# Side-chain recognition between a minibinder and HslV

The target was the ATP-dependent protease subunit HslV.

Target sequence: MTTIVSVRRNGKVVMGGDGQVSLGNTVMKGNAKKVRRLYHGQVLAGFAGATADAFTLFERFEQQLEKHQGHLVRAAVELAKDWRTDRSLSRLEAMLAVANKDASLIITGNGDVVEPEHGLIAMGSGGGFAQAAALALLQHNAELSAREVAETALNIAGSICVFTNQNLTIEELDSAV

Starting binder sequence: SQARTLKIALRVAYEMVGPQLKEEAKNPKFAKNMENFLTRFLRKNGENHAIDGLNASFREFLAALLADDDARARAALQ

Structure prediction before any mutation:
Amino acid sequence: MTTIVSVRRNGKVVMGGDGQVSLGNTVMKGNAKKVRRLYHGQVLAGFAGATADAFTLFERFEQQLEKHQGHLVRAAVELAKDWRTDRSLSRLEAMLAVANKDASLIITGNGDVVEPEHGLIAMGSGGGFAQAAALALLQHNAELSAREVAETALNIAGSICVFTNQNLTIEELDSAV
Amino acid sequence: SQARTLKIALRVAYEMVGPQLKEEAKNPKFAKNMENFLTRFLRKNGENHAIDGLNASFREFLAALLADDDARARAALQ
Repeated sequence: MTTIVSVRRNGKVVMGGDGQVSLGNTVMKGNAKKVRRLYHGQVLAGFAGATADAFTLFERFEQQLEKHQGHLVRAAVELAKDWRTDRSLSRLEAMLAVANKDASLIITGNGDVVEPEHGLIAMGSGGGFAQAAALALLQHNAELSAREVAETALNIAGSICVFTNQNLTIEELDSAV
Repeated sequence: SQARTLKIALRVAYEMVGPQLKEEAKNPKFAKNMENFLTRFLRKNGENHAIDGLNASFREFLAALLADDDARARAALQ
């Protein structure tokens, strides 16, 4: 159970996630780091799904990035293909958000590589709440930075979603777009 | 205003994920957590004057969610 957000604004791309790990209705951890920097710090990656699966997917995506010299779309397409066909990955019920200076993508185990509208990613159990908040902030509050939009959207999701806390991990890159 | 932005955010959440929002509203801590957040956010952004009005709108919205009354829920956030 997780909320992941990524926002592009004013030359920055930001990705953030909450810290809560739940097993059923029991909070097992409050300080999980669901967002990582990959590929020499040039790629942000966020994970929604079972925490044990996160390390496998981050590792496999890092391998694809190295193989494809940091080409985000090509690495993402190859991961989605492996994810769908590799028995060690095919049973994982998860989503991976990835972003670099040029693009933001969602990768699924169904072979999907999706570039969301407006460079906005919002996923996980609180994703709908975070998406609604981020859209409203981006449309109606020109003063907030990308980091502030992401942080505020995640805090709103944490105020609503029982599976989302407000112990955030937030990472940032320069955006070319 | 930031108060207007927060109403719009709640309205968009209602339109996008209304069923999930209605389920979360059944948690008795939802009201407390949201009112605390709305208050903190408006204070941080210099809109102390709008806190009581926004929280009143939220309470009407919450009552409508719990009553499964869509027209009332939308009206509360006008």

All structures and binding effects were computed rather than measured, and may be mistaken.

## The first and third binder helices

The first mutant carried p.Ala9Met/p.Met34Val. Binder Ala9 had only grazed target Ala132, Ala133 and Ala136, while Met34 had rested against target Ser159 and Ile160. The predicted outcome was an improvement in binding, and the mutant became the reference, the best design so far and the basis for further substitutions. Met9 packed against target Ala133 and Ile156, whereas Val34 scarcely reached the old partners of Met34. Methionine at position 9 probably filled a hydrophobic gap, although neither substitution was tested alone.

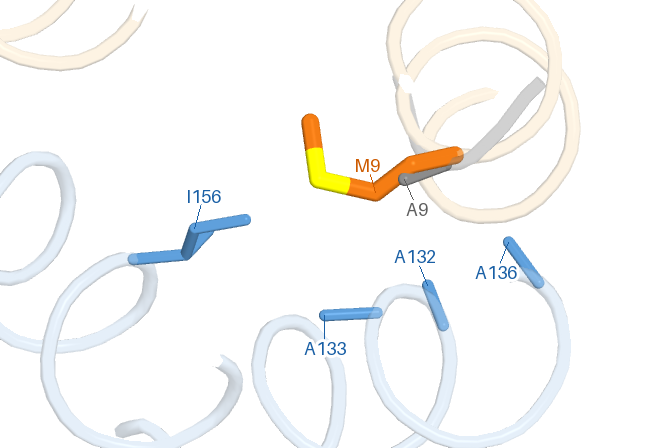
Binder substitution p.Ala9Met, with the old side chain in gray, the new one in orange, and target Ala132, Ala133, Ala136 and Ile156 in blue. Here and below, any dashes link polar atoms that lie close in one sampled model; a bond that most other predictions lack is treated as absent in the text.

Binder Thr5 lay against target Ala136 and Leu137 and hydrogen-bonded to Asn141, and binder Phe30 touched target Ile160. When p.Thr5Trp/p.Phe30Tyr was introduced, predicted binding declined sharply. The complex could not be modelled reliably, so contacts offered no explanation.

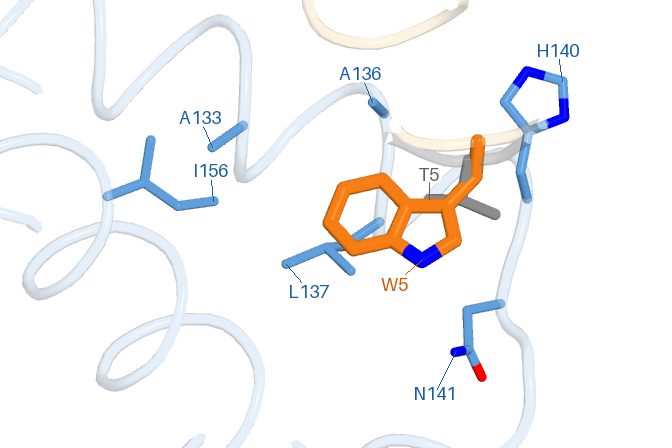
The site of p.Thr5Trp, with target Ala136, Leu137, His140 and Asn141.

The mutant p.Asn27Leu/p.Phe37Leu altered a loop residue that brushed target Val162 and a ring that sat on target Asn155 and Ile156. It was predicted to hold the target less firmly than the reference. Leu27 remained peripheral, Leu37 met target Ile156, Ser159 and Ile160, and binder Glu24 lost its hydrogen bond to the target backbone. The smaller side chain at position 37 may have let the helices shift.

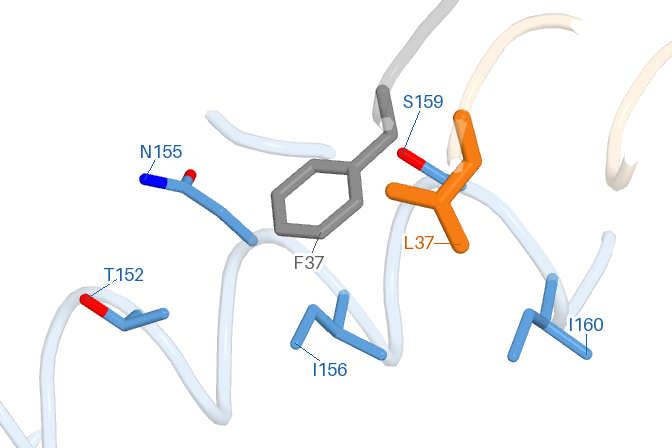
The site of p.Phe37Leu, with target Asn155, Ile156, Ser159 and Ile160.

With p.Asn33Tyr, at a position that leaned on target Ser159, predicted binding suffered badly. No dependable bound arrangement emerged, so crowding by the larger ring remained a conjecture.

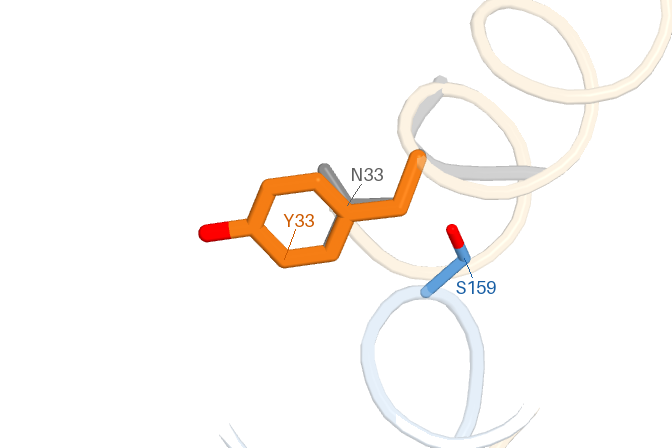
The p.Asn33Tyr mutant superimposed on the reference pose, beside target Ser159.

The substitution p.Thr5His replaced the threonine that contacted target Ala136, Leu137 and Asn141. The calculation gave a large loss in affinity, again without a trustworthy model of the complex. Together with the tryptophan mutant, this suggested little room for a ring at position 5.

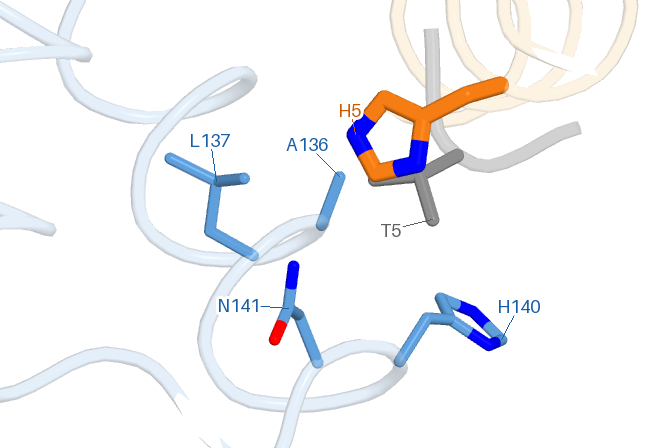
The site of p.Thr5His, with target Ala136, Leu137, His140 and Asn141.

The substitution p.Val12Leu was made where valine touched target Ala132. The predicted outcome was a large improvement, and this mutant became the reference. Leu12 spanned target Ala132 and Ala136, while binder Thr5 exchanged its hydrogen bond to target Asn141 for packing against His140. Alanines leave space above a helix surface, which the longer leucine probably filled better, and leucine also favors helical structure more than valine does.

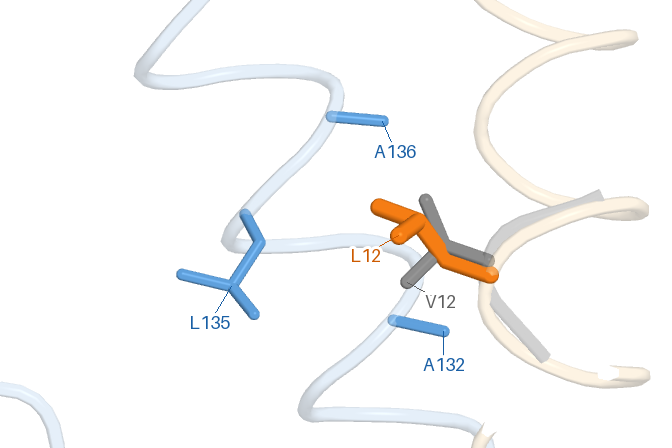
The site of p.Val12Leu, with target Ala132, Leu135 and Ala136.

## Around target Phe129

Binder Glu24 lay along target Phe129, Ile160 and Cys161 and hydrogen-bonded to the backbone of Val162. When p.Glu24Asp was introduced, computed binding fell steeply. Asp24 kept no stable contact with the target, and contacts shifted as far away as binder Gln2. The same charge on a shorter side chain apparently could not reach the target backbone.

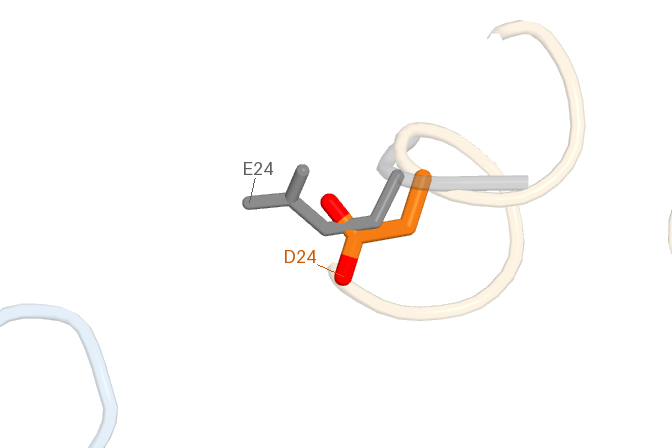
The site of p.Glu24Asp, with the reference binder superimposed on the mutant pose and no target residue near enough to draw.

Binder Gln20 rested on target Phe129 and hydrogen-bonded to the backbone of Ser125. With p.Gln20Glu, the binder was expected to hold the target far less firmly. Glu20 lost the bond and only skimmed the ring. The glutamine amide probably donated a hydrogen bond, which a carboxylate of similar shape cannot do.

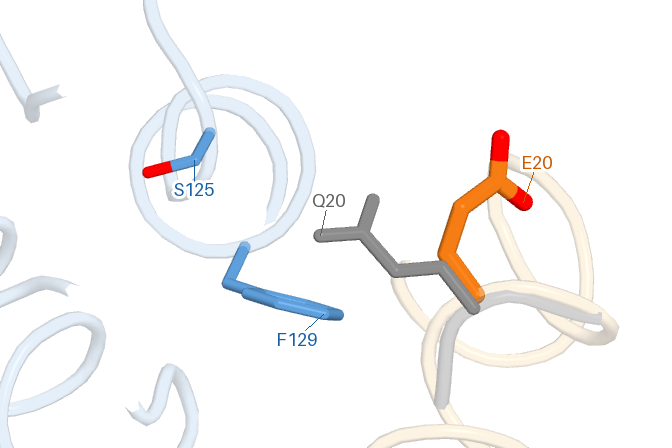
The site of p.Gln20Glu, with target Ser125 and Phe129.

For p.Val17Met, in a binder loop set against target Gly128 and Phe129, predicted binding suffered greatly. Met17 kept those partners, but binder Gln20 lost its hold on target Ser125 and Phe129. The longer side chain may have displaced its neighbor.

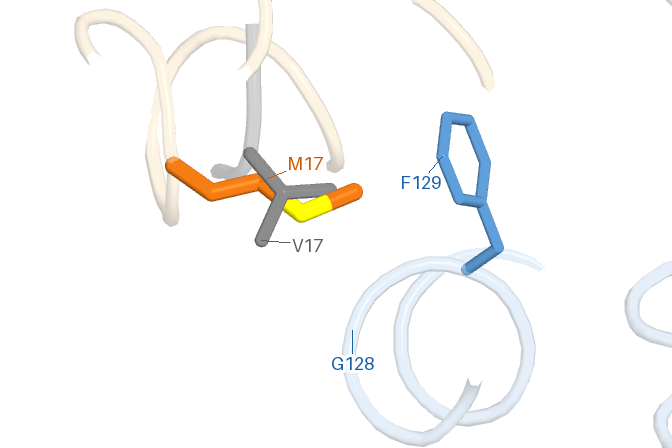
The site of p.Val17Met, with target Gly128 and Phe129.

## The target helices and the adjoining loops

The mutant p.Leu12Ile/p.Leu21Met replaced one leucine on target Ala132 and Ala136 and another on target Phe129 and Ile160. It showed a large loss in computed affinity. Ile12 traded target Ala136 for Leu135, and Met21 gave up target Ile160. Shape seemed to matter beyond hydrophobicity, although either substitution could have been responsible.

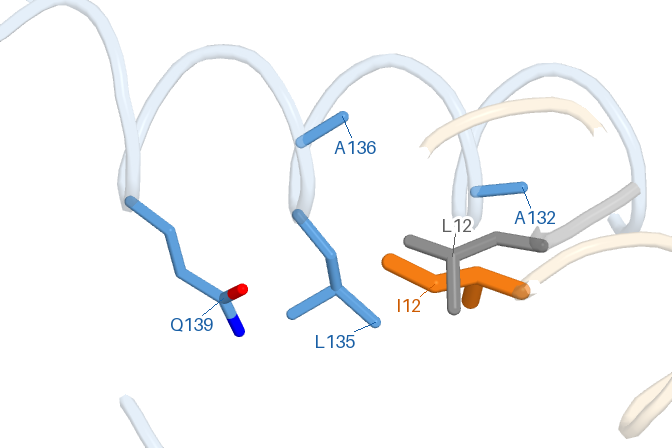
The site of p.Leu12Ile, with target Ala132, Leu135, Ala136 and Gln139.

The pair p.Gln2Tyr/p.Glu24Lys changed residues that hydrogen-bonded to target Asn141 and the Val162 backbone, respectively. The predicted outcome was a steep decline. Tyr2 merely packed against target Asn141, and Lys24 retained only target Phe129. Lysine cannot accept a hydrogen bond as glutamate does, a plausible cost that could not be separated from that of the tyrosine.

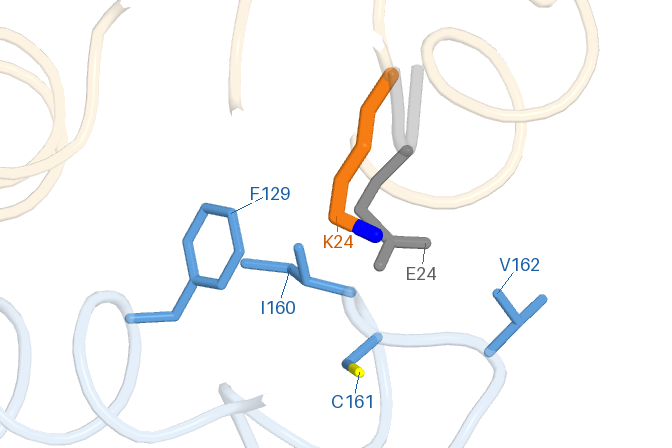
The site of p.Glu24Lys, with target Phe129, Ile160, Cys161 and Val162.

Binder Leu12 covered target Ala132 and Ala136, and binder Phe37 covered target Thr152, Asn155 and Ile156. When p.Leu12Tyr/p.Phe37Pro was introduced, modelled binding declined severely. Tyr12 added contacts with target Leu135 and Gln139, hydrogen-bonding to the latter, while Pro37 touched target Ile156 and Ser159. Proline may have disturbed the third binder helix, but the effect of the tyrosine alone remained unknown.

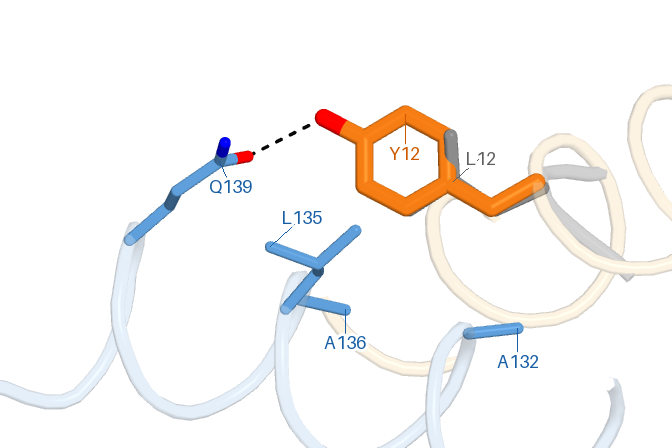
The site of p.Leu12Tyr, with target Ala132, Leu135, Ala136 and Gln139.

With p.Glu24Leu, replacing the side chain that ran from target Phe129 to the Val162 backbone, the binder was predicted to hold much less firmly. Leu24 touched only the phenylalanine. Hydrophobic packing alone apparently could not replace the polar tip of glutamate.

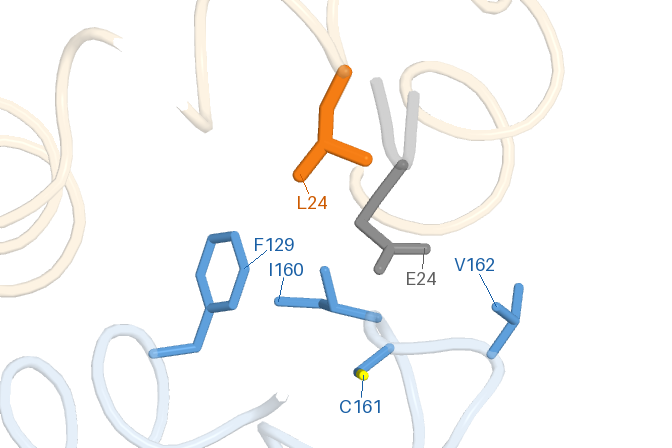
The site of p.Glu24Leu, with target Phe129, Ile160, Cys161 and Val162.

The substitution p.Glu24Gln put an amide in place of the carboxylate bonded to target Val162. Predicted binding suffered heavily. Gln24 made only glancing contact with target Ile160. Since aspartate had preserved the charge and glutamine the length, the site seemed to require both.

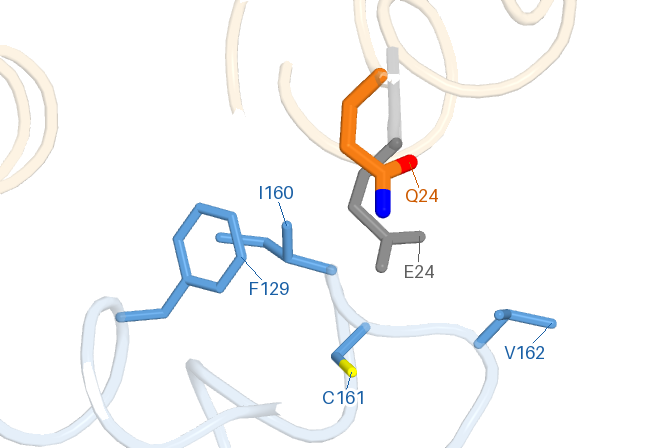
The site of p.Glu24Gln, with target Phe129, Ile160, Cys161 and Val162.

## The rim and center of the interface

The mutant p.Met16Arg, altered where methionine lay on target Gln131 and Ala132, gave a large loss in predicted affinity. Arg16 only brushed target Gln131 and Leu135. Its charged group was probably ill suited to lying against this uncharged patch.

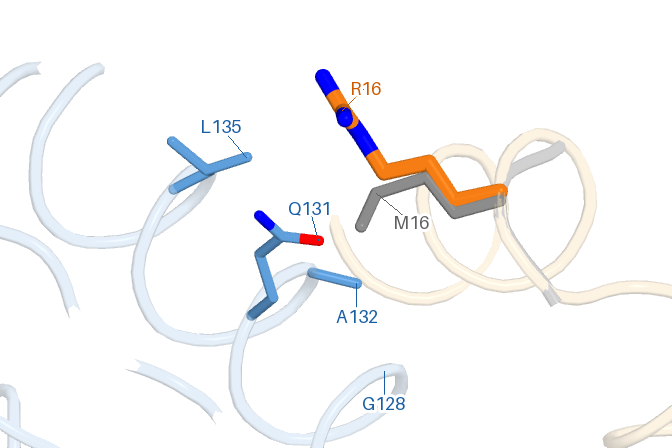
The site of p.Met16Arg, with target Gly128, Gln131, Ala132 and Leu135.

The substitution p.Asn45His was made at a position in faint contact with target Asn141. The predicted outcome was an improvement, and the mutant became the reference. His45 lay just within reach of target Leu144, too marginal a contact to explain the gain.

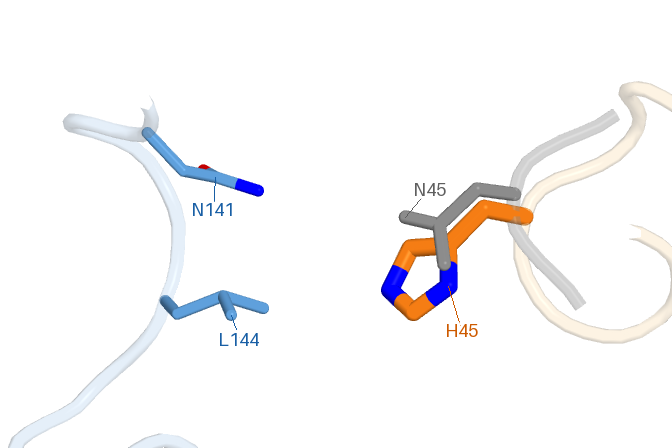
The site of p.Asn45His, with target Asn141 and Leu144.

Binder Met9 sat against target Ala133 and Ile156, and binder Leu21 against target Phe129 and Ile160. When p.Met9Trp/p.Leu21Ile was introduced, predicted binding dropped sharply. Trp9 also reached target Ala132 and Ile160, but binder Ile21, Asn33 and Phe37 lost target Ile160, Ser159 and Asn155, respectively. The bulky ring may have wedged the surfaces apart, although the isoleucine could also have contributed.

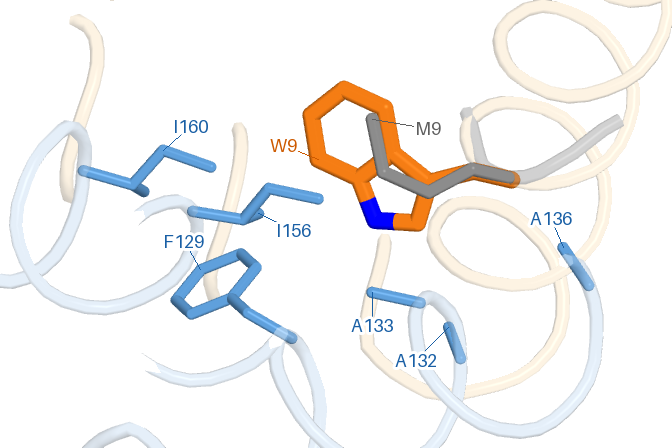
The site of p.Met9Trp, with target Ala132, Ala133, Ile156 and Ile160.

## The interface as a whole

The best design in the series carried p.Ala9Met/p.Val12Leu/p.Met34Val/p.Asn45His. Its interface was modelled with confidence, and its predicted binding far exceeded that of the starting binder.

Final binder sequence: SQARTLKIMLRLAYEMVGPQLKEEAKNPKFAKNVENFLTRFLRKHGENHAIDGLNASFREFLAALLADDDARARAALQ

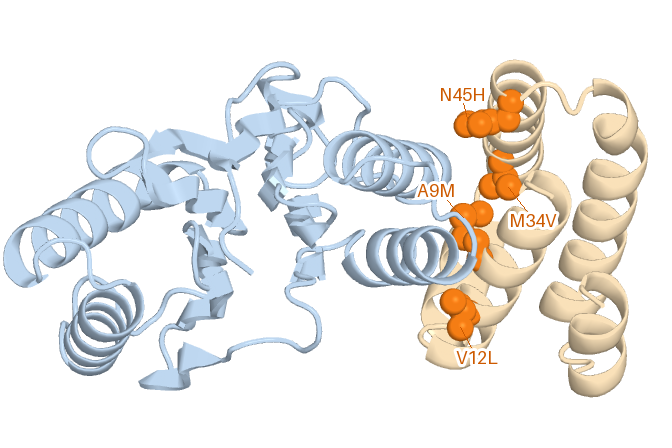
The final complex, with the target in pale blue, the binder in pale orange and the side chains that differ from the start as orange spheres.

The predictions favored medium-sized hydrophobic side chains over target Ala132, Ala133, Ala136 and Ile156: leucine at binder position 12, methionine at 16 and probably methionine at 9. Around target Phe129, they favored a compact Val17, the amide of Gln20, and the length and charge of Glu24, although the final model showed the packing of Glu24 without its backbone hydrogen bond. Binder Leu21, Phe30 and Phe37 supplied further packing around target Ile156 and Ile160, but were altered only alongside other positions. At the rim, binder His45 was preferred to asparagine for no evident structural reason.

The predictions disfavored rings at binder positions 5 and 33, arginine at 16, a longer side chain at 17, a carboxylate at 20 and every replacement tried at 24. Mutants with large aromatic residues at 9 or 12, or proline at 37, also fared poorly, though each contained another substitution. Overall, the modelled target preferred side chains that fitted its surface without dislodging their neighbors.